# Nanobody edits against a VapC family toxin

The target is a type II toxin-antitoxin system VapC family toxin from an unclassified Bifidobacterium.

Target sequence: MIILDTNVVSETFKEDPDSHVAQWLKKQQPSSLRLCSITVAELLYGLRLMPEGRKKRDLSILITRTLLKYNGRTLSFDAASANNYAAIASQRKRAGHNVSIFDTQIAGIAAANHCSIATRNTKDFEDSGLDIINPWEYEG

Starting nanobody, numbered sequentially along the chain: QVQLVETGGGLVQPGGSLRLSCTASGFPVRFNILTWYRQAPGKQRELVAVIYDDMDLTNYTDSVRGRFTISRDNTKNMVYLQMNSLKPEDTAVYYCNVVFINSWGQGTQVTVSS

Co-folded model of the target and the binder:
């Protein structure tokens, strides 16, 4: 099971997505992919901050279709995720990393659900103990 | 118990109008992302319209833009789809739905024919 980070999901909204990301997504079984509540919050918050206009309207339909596609496959930040958050955050801080709340919440969800994370920003999850996939580096 | 009940469908001539209603129970329509879908015979269910609760942000698929209007009444806990200038290709079963509440009603049949 693979959680798609916000940057992977946002790539699918582009008219001309990165070819490596598109190829990687095409190879995945749809049932193996997950969103998490942190990505949902980021997408919807970003949409609400956009100025009124055509771009906001077009993006609203793409986001809505995506959220409905992942209905039943969107993972929450629950108590088990919070326990894993604390372990991952402390380990990364001891290793000298900056600890981002949002990224560490995603990692906590992934750990609690035995998921890998697909993301462009693999360094944000360094020393988390999770399998991290960069779809932009996919070569077939 | 979450329920969505669609009403207001019927038979109408091309160029006519219908107003669909969706009565929601078990949750408030306020603070939810509300949608209408339709499914024509032999086709996949398609998103028709969406409305966000905290903005006058509505959106539509290109085939209905300018003809259909989604709205809500938070007091009555209802969602509406006003359909104008109806065409035969609008013939379908129409469903309301809510993002993150995976519950479907029976839908309401709209038939546009001369």
């Amino acid at each position: 099971m693979i959680i798609l980070d916000t940057n992977v999901v946002s790539e699918t909204f582009k008219e001309d997505p990165d070819s490596h990301v598109a190829q990687w997504l095409k190879k995945q079984q749809p049932s193996s992919l997950r969103l998490c509540s942190i990505t949902v919050a980021e997408l919807l918050y970003g949409l609400r901050l956009m100025p009124e206009g055509r771009k906001k309207r077009d993006l609203s339909i793409l986001i809505t279709r995506t959220l409905l596609k992942y209905n039943g496959r969107t993972l929450s930040f629950d108590a088990a995720s919070a326990n894993n958050y604390a372990a991952i955050a402390s380990q990364r801080k001891r290793a000298g990393h900056n600890v981002s709340i949002f990224d560490t919440q995603i990692a906590g969800i992934a750990a609690a659900n035995h998921c890998s994370i697909a993301t462009r920003n693999t360094k944000d999850f360094e020393d988390s103990g999770l399998d991290i996939i960069n779809p932009w580096e996919y070569e077939g | 118990q979450v329920q969505l009940v669609e009403t207001g469908g019927g038979l109408v001539q091309p160029g006519g109008s219908l107003r669909l209603s969706c009565t929601a129970s078990g949750f408030p329509v306020r603070f939810n992302i509300l949608t209408w879908y339709r499914q024509a015979p032999g086709k996949q269910r398609e998103l028709v319209a969406v409305i966000y609760d905290d903005m006058d942000l509505t959106n539509y698929t290109d085939s209905v833009r300018g003809r259909f209007t989604i709205s809500r009444d938070n007091t009555k806990n209802m969602v509406y789809l006003q359909m104008n200038s109806l065409k035969p290709e609008d013939t379908a079963v129409y469903y309301c739905n809510v993002v993150f509440i995976n519950s479907w009603g029976q839908g309401t049949q709209v038939t546009v024919s001369s």

All structures and binding outcomes here are computed predictions, not measurements.

## The CDR loops and their target contacts

The first candidate combines I33R in CDR1 with N102L in CDR3. Binder I33 packs against target L44, and binder N102 against target N71. Predicted affinity falls sharply, so the starting nanobody remains the working design. The candidate has no reliable pose. A charge beside a hydrophobic leucine could be costly, but neither edit is tested alone.

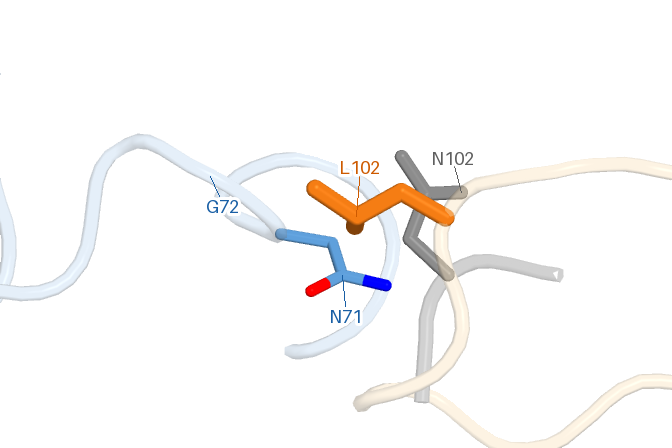
N102L, overlaid on the earlier pose near target N71 and G72, with the old side chain gray, the new one orange and target residues blue. Each close-up shows one of several predicted models, with close polar atoms joined by dashes; only those that persist from model to model count as bonds in the text.

D54Q and M55Q change CDR2, where D54 has no steady contact and M55 only grazes target R48. Relative to the working design, the predicted association is about the same, and the edits are dropped. Neither glutamine finds a steady partner, which suggests that these positions contribute little in this pose.

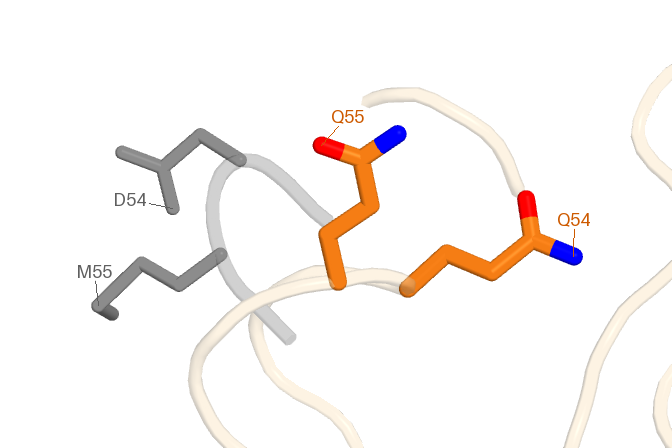
D54Q and M55Q, with the old binder overlaid on the new pose and no target residue close enough to draw.

The next candidate carries Y52F, L57V, I101M and N102H. Binder Y52 packs on target L47 and S60 and hydrogen-bonds to T64 and the S60 backbone. Binder L57 rests on target K56, while I101 grazes target N71 and N102 packs on it. The set is expected to leave the complex about as stable, and is not kept. F52 gives up the hydrogen bonds but adds target L44, V57 retains K56, and both CDR3 residues touch only lightly. The tyrosine hydroxyl appears dispensable here.

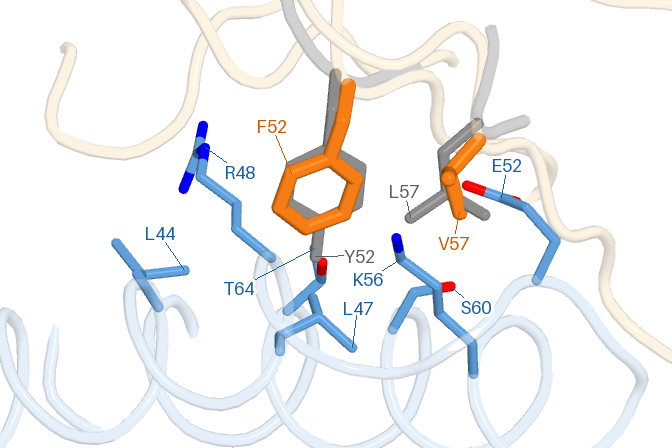
Y52F and L57V with target L44, L47, R48, E52, K56, S60 and T64.

Y52F and L57V return with D53E and D54M. Binder D53 forms a salt bridge with target R48, and D54 has no steady partner. Predicted affinity drops, and no dependable pose emerges. Since the first two edits were tolerated in the previous set, the changes at 53 and 54 are the likelier cause.

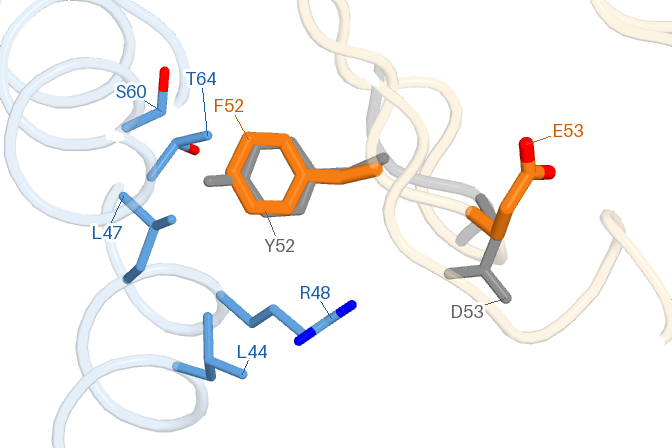
Y52F and D53E with target L44, L47, R48, S60 and T64.

## CDR2 and CDR3 along the target helices

Y52I replaces the tyrosine lying across target L47, S60 and T64, while V99L lengthens a CDR3 residue packed on target L67 and L68. The pair is predicted to strengthen the association and enters the working design. I52 only brushes target L47, R48 and S60, and L99 retains both leucines. Binder L57 gains target L47 and S60, although the D53 salt bridge and binder N59's hydrogen bond to target S60 disappear. Removing the ring may let CDR2 settle differently, or the longer leucine may fit better.

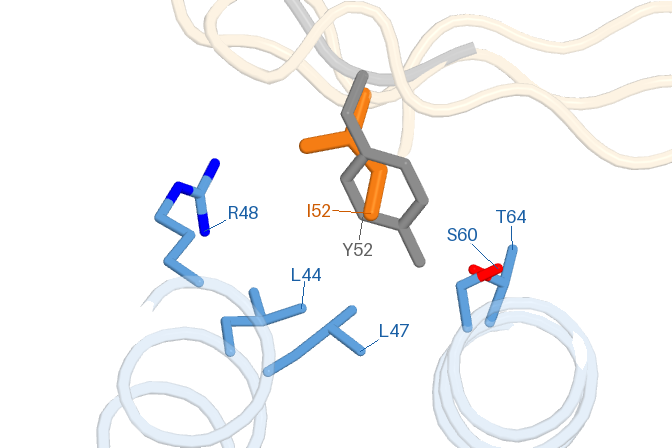
Y52I with target L44, L47, R48, S60 and T64.

M55I and T58A follow in CDR2. M55 now packs on target L47 and R48, and T58 grazes target R57. These edits are expected to strengthen the complex greatly, and both are carried forward. I55 keeps the same partners, A58 has no steady contact, and some contacts elsewhere are lost. The contacts do not explain the gain, though a less flexible side chain at 55 might help.

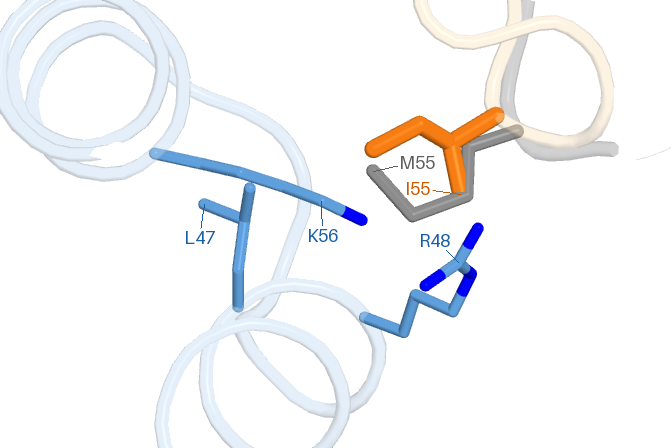
M55I with target L47, R48 and K56.

T35I, I55V, L57T and F100W span all three loops. In the working design, T35 grazes target L68, I55 packs on target L47 and R48, L57 on target K56, and F100 on target V40 and T74. Predicted affinity declines, and the set is discarded. I35 gains packing and W100 exchanges target T74 for L67, but V55 loses its partners and T57 trades packing for a backbone hydrogen bond to target S60. A salt bridge that binder D54 had by now formed with target R48 also goes. A looser CDR2 may outweigh the gains.

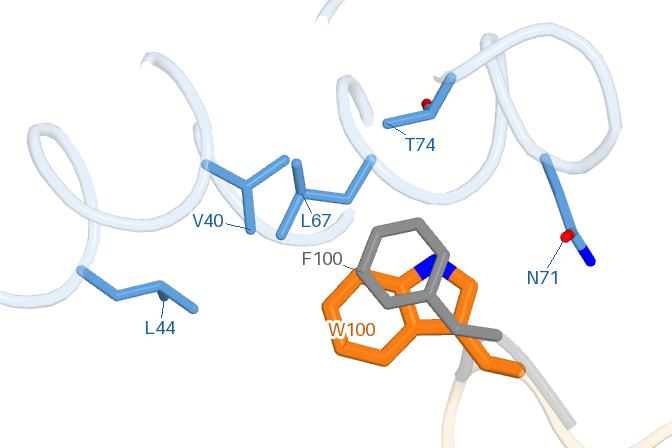
F100W with target V40, L44, L67, N71 and T74.

P28I and F31G alter CDR1, where P28 has no steady contact and F31 brushes target R48. Relative to the working design, they weaken the predicted association. I28 remains unengaged, and the G31 backbone hydrogen-bonds to target R48. The contacts offer no clear cause, although losing proline while adding glycine could loosen the loop.

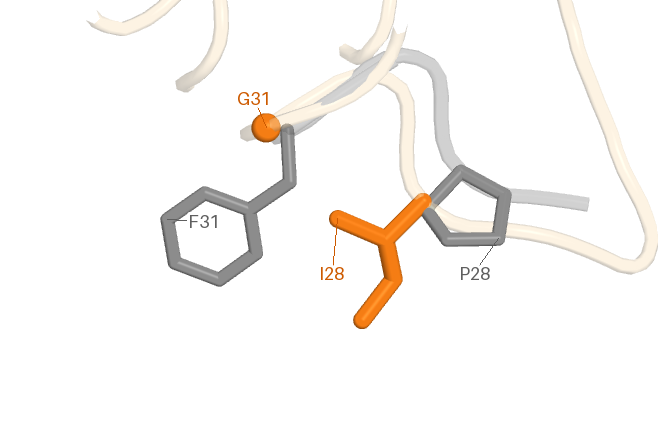
P28I and F31G, with no target residue close enough to draw.

D54T and F100T replace the aspartate paired with target R48 and the ring packed on target V40 and T74. The complex is expected to be much weaker, and its pose is uncertain. Threonine supplies neither a negative charge nor a broad hydrophobic face, so either loss could be responsible.

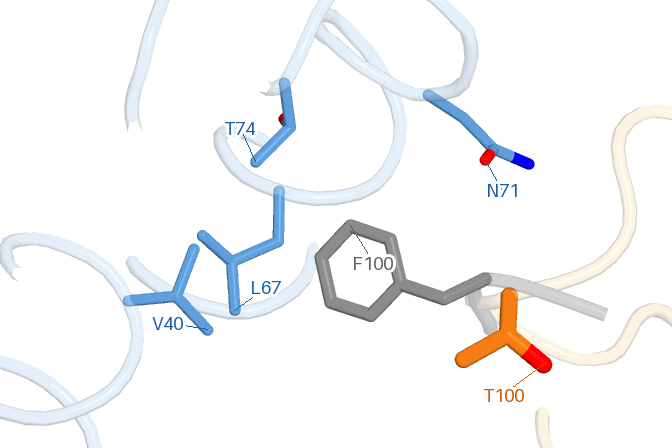
F100T with target V40, L67, N71 and T74.

F31G is tried again, now with D53A, L57I and I101Y. F31 brushes target R48 and L57 packs on target K56, while D53 and I101 lack steady partners. Predicted affinity rises, and all four edits join the working design. Their contacts hardly change, but binder V50 now packs on target L68. An indirect adjustment of the fit is plausible, with no single edit able to take the credit.

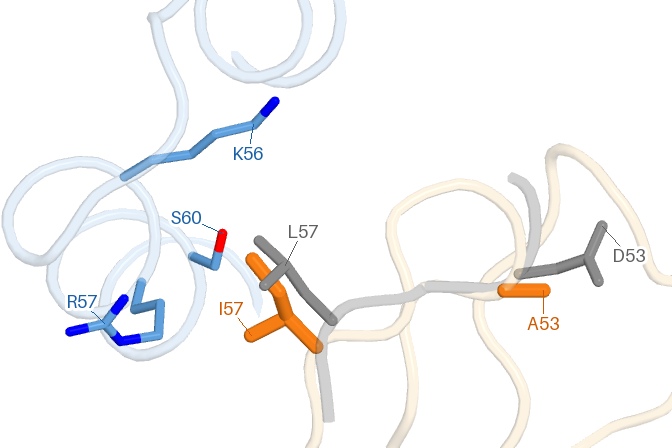
L57I and D53A with target K56, R57 and S60.

## The surface around target I61 and T64

I52W and N59F put aromatic rings in CDR2, where I52 now packs on target T64 and N59 on target I61. The pair weakens the predicted association and is not kept. W52 reaches target L44, L47 and R48 and hydrogen-bonds to T64, while F59 spreads over target I61, T64 and R65. However, binder I33 loses target L44, and binder V50 loses target L68. The rings may gain contact at their neighbors' expense.

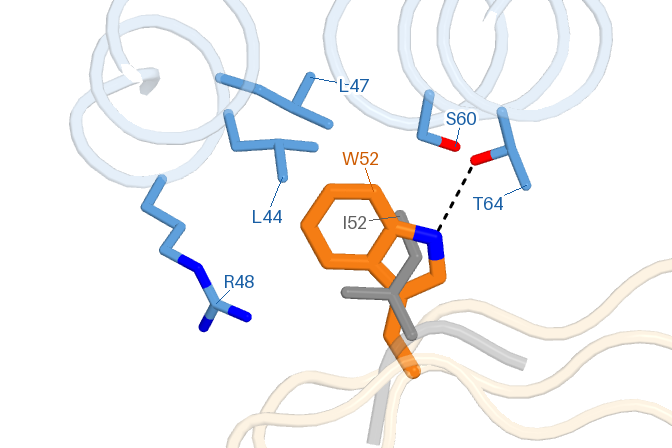
I52W with target L44, L47, R48, S60 and T64.

I52Y and N59S change the same residues, at target T64 and I61 respectively. The complex is expected to weaken markedly. Y52 packs on target L44, L47 and S60 and hydrogen-bonds to T64, while S59 exchanges its packing for a hydrogen bond to target S60. The pose shifts, separating binder V50, L99 and F100 from target L68, N71 and T74 respectively. The new contacts apparently do not compensate.

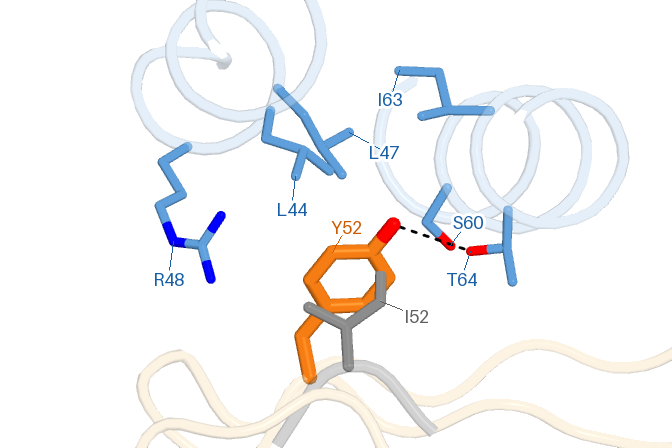
I52Y with target L44, L47, R48, S60, I63 and T64.

N59S is next paired with F100R, replacing the side chains on target I61 and on target V40 and T74. Predicted affinity falls steeply, with no reliable pose. Arginine probably suits the hydrophobic V40 poorly, but both candidates containing S59 fare badly, so the serine may share responsibility.

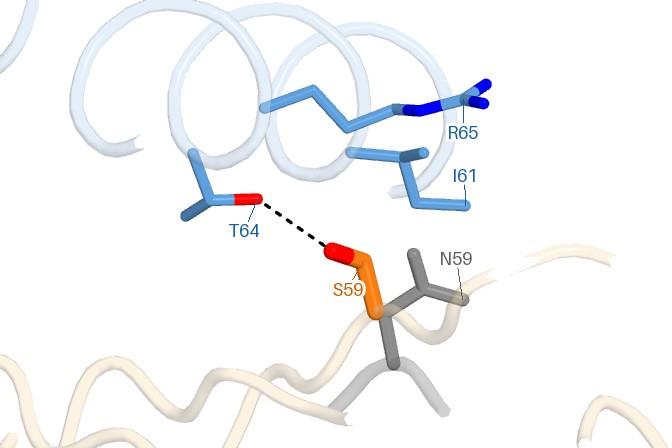
N59S with target I61, T64 and R65.

G31L, V50T, I52V and D54G form the next candidate. G31 grazes target R48, V50 packs on target L68, I52 packs on target T64, and D54 makes the salt bridge to target R48. Relative to the working design, the predicted association is weaker. T50 contacts target T64 instead, and the other new residues touch only lightly. Reduced hydrophobic packing and the missing charge pair are likely costs, despite a new backbone hydrogen bond from binder A53 to target R48.

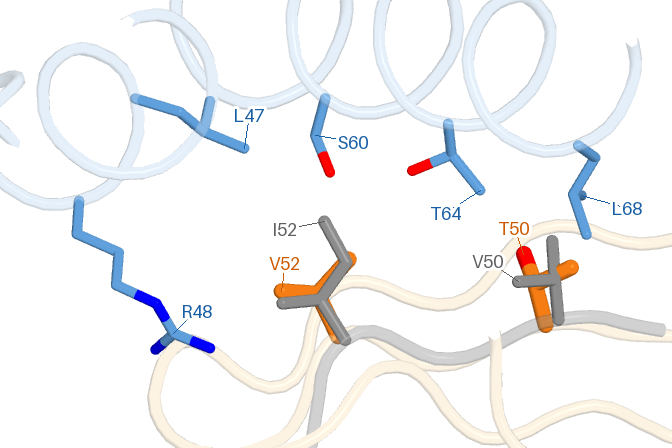
I52V and V50T with target L47, R48, S60, T64 and L68.

I33H, I52W, N59Y and F100Y replace residues packed on target L44, T64, I61 and the V40/T74 patch, respectively. The set is expected to weaken the complex. H33 adds a hydrogen bond to target T64, W52 covers target L44, L47 and R48, and Y59 extends to target R65, but Y100 loses target T74. As before, rings at 52 and 59 may be too bulky for this arrangement.

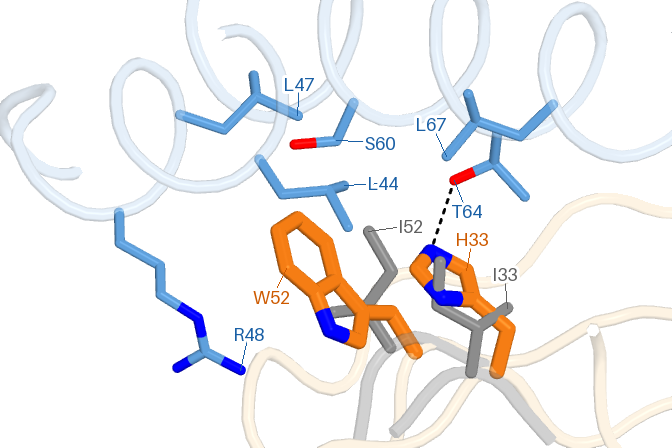
I52W and I33H with target L44, L47, R48, S60, T64 and L67.

## The patch around target L67 and L68

V50I and L99F enlarge two hydrophobic residues: V50 packs on target L68, and L99 on target L67, L68 and N71. Predicted affinity decreases, and the working design stands. I50 contacts target T64 instead, F99 retains its partners, and binder F100 loses target T74. The extra volume may disturb an already close fit.

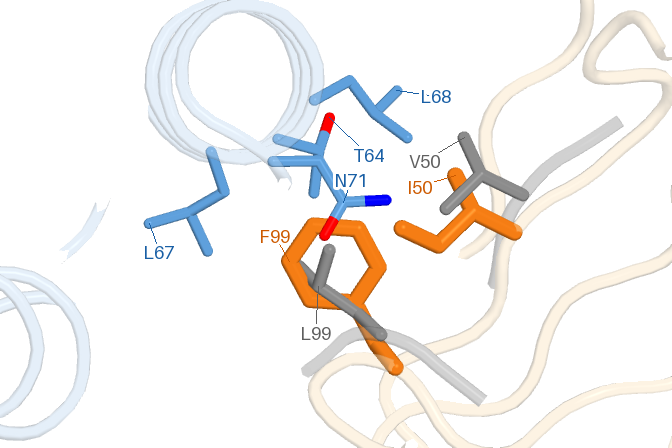
L99F and V50I with target T64, L67, L68 and N71.

T35E and L99T bring polar groups to the same patch, where T35 grazes target L68 and L99 spans target L67, L68 and N71. They greatly weaken the predicted association. E35 packs on target L68, which T99 only brushes, while binder V50 loses L68 and binder F100 loses target T74. A carboxylate against leucine and reduced hydrophobic cover are both plausible penalties.

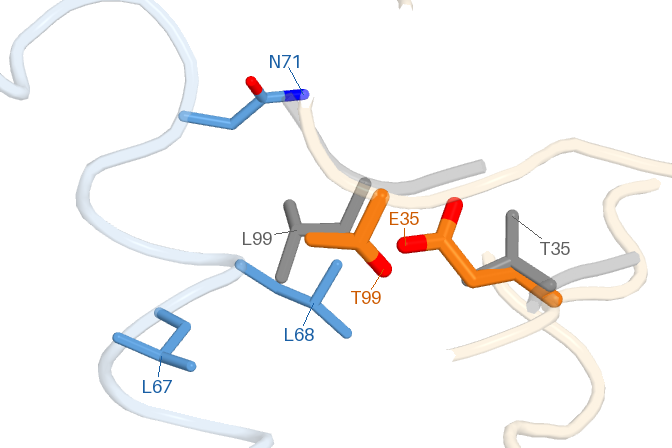
L99T and T35E with target L67, L68 and N71.

## What the target favors

The best design carries F31G, Y52I, D53A, M55I, L57I, T58A, V99L and I101Y. Its modelled interface is confident, and it is predicted to bind far better than the starting nanobody.

Final sequence: QVQLVETGGGLVQPGGSLRLSCTASGFPVRGNILTWYRQAPGKQRELVAVIIADIDIANYTDSVRGRFTISRDNTKNMVYLQMNSLKPEDTAVYYCNVLFYNSWGQGTQVTVSS

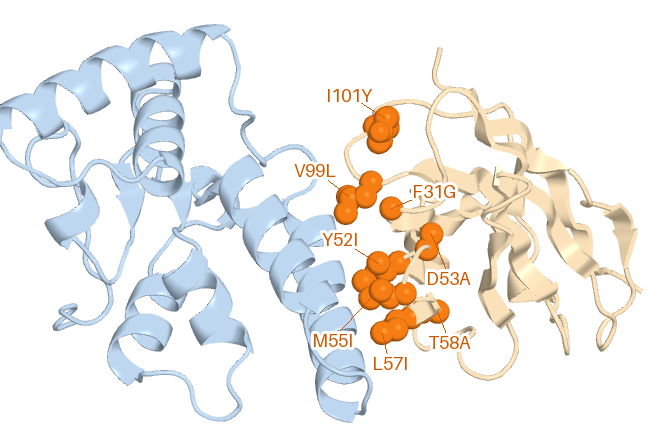
The final complex, with the target pale blue, the binder pale orange and side chains that differ from the start as orange spheres.

The predictions favor closely fitted hydrophobic side chains along the target's helices. Binder I33 meets target L44, framework L47 and CDR2 V50 meet target L68, and binder I52 and I57 meet target T64 and K56 respectively. In CDR3, leucine at 99 covers target L67, L68 and N71, and phenylalanine at 100 covers target V40 and T74. Among the binder's polar residues, the predictions favor keeping D54 paired with target R48 and N59 against target I61. Isoleucine at 55 with alanine at 58 brings the largest predicted gain, for reasons the contacts leave open. Binder R65 remains near the like-charged target R65, a possible liability that no candidate tests.

The predictions disfavor charged or small polar residues against the hydrophobic patches, aromatic rings at 52 and 59 once CDR2 is remodelled, and extra bulk at 50, 99 or 100. Because every candidate combines edits, these preferences are inferred from groups of changes. Overall, preserving the fit of neighboring residues appears to matter more than adding contacts at any one position.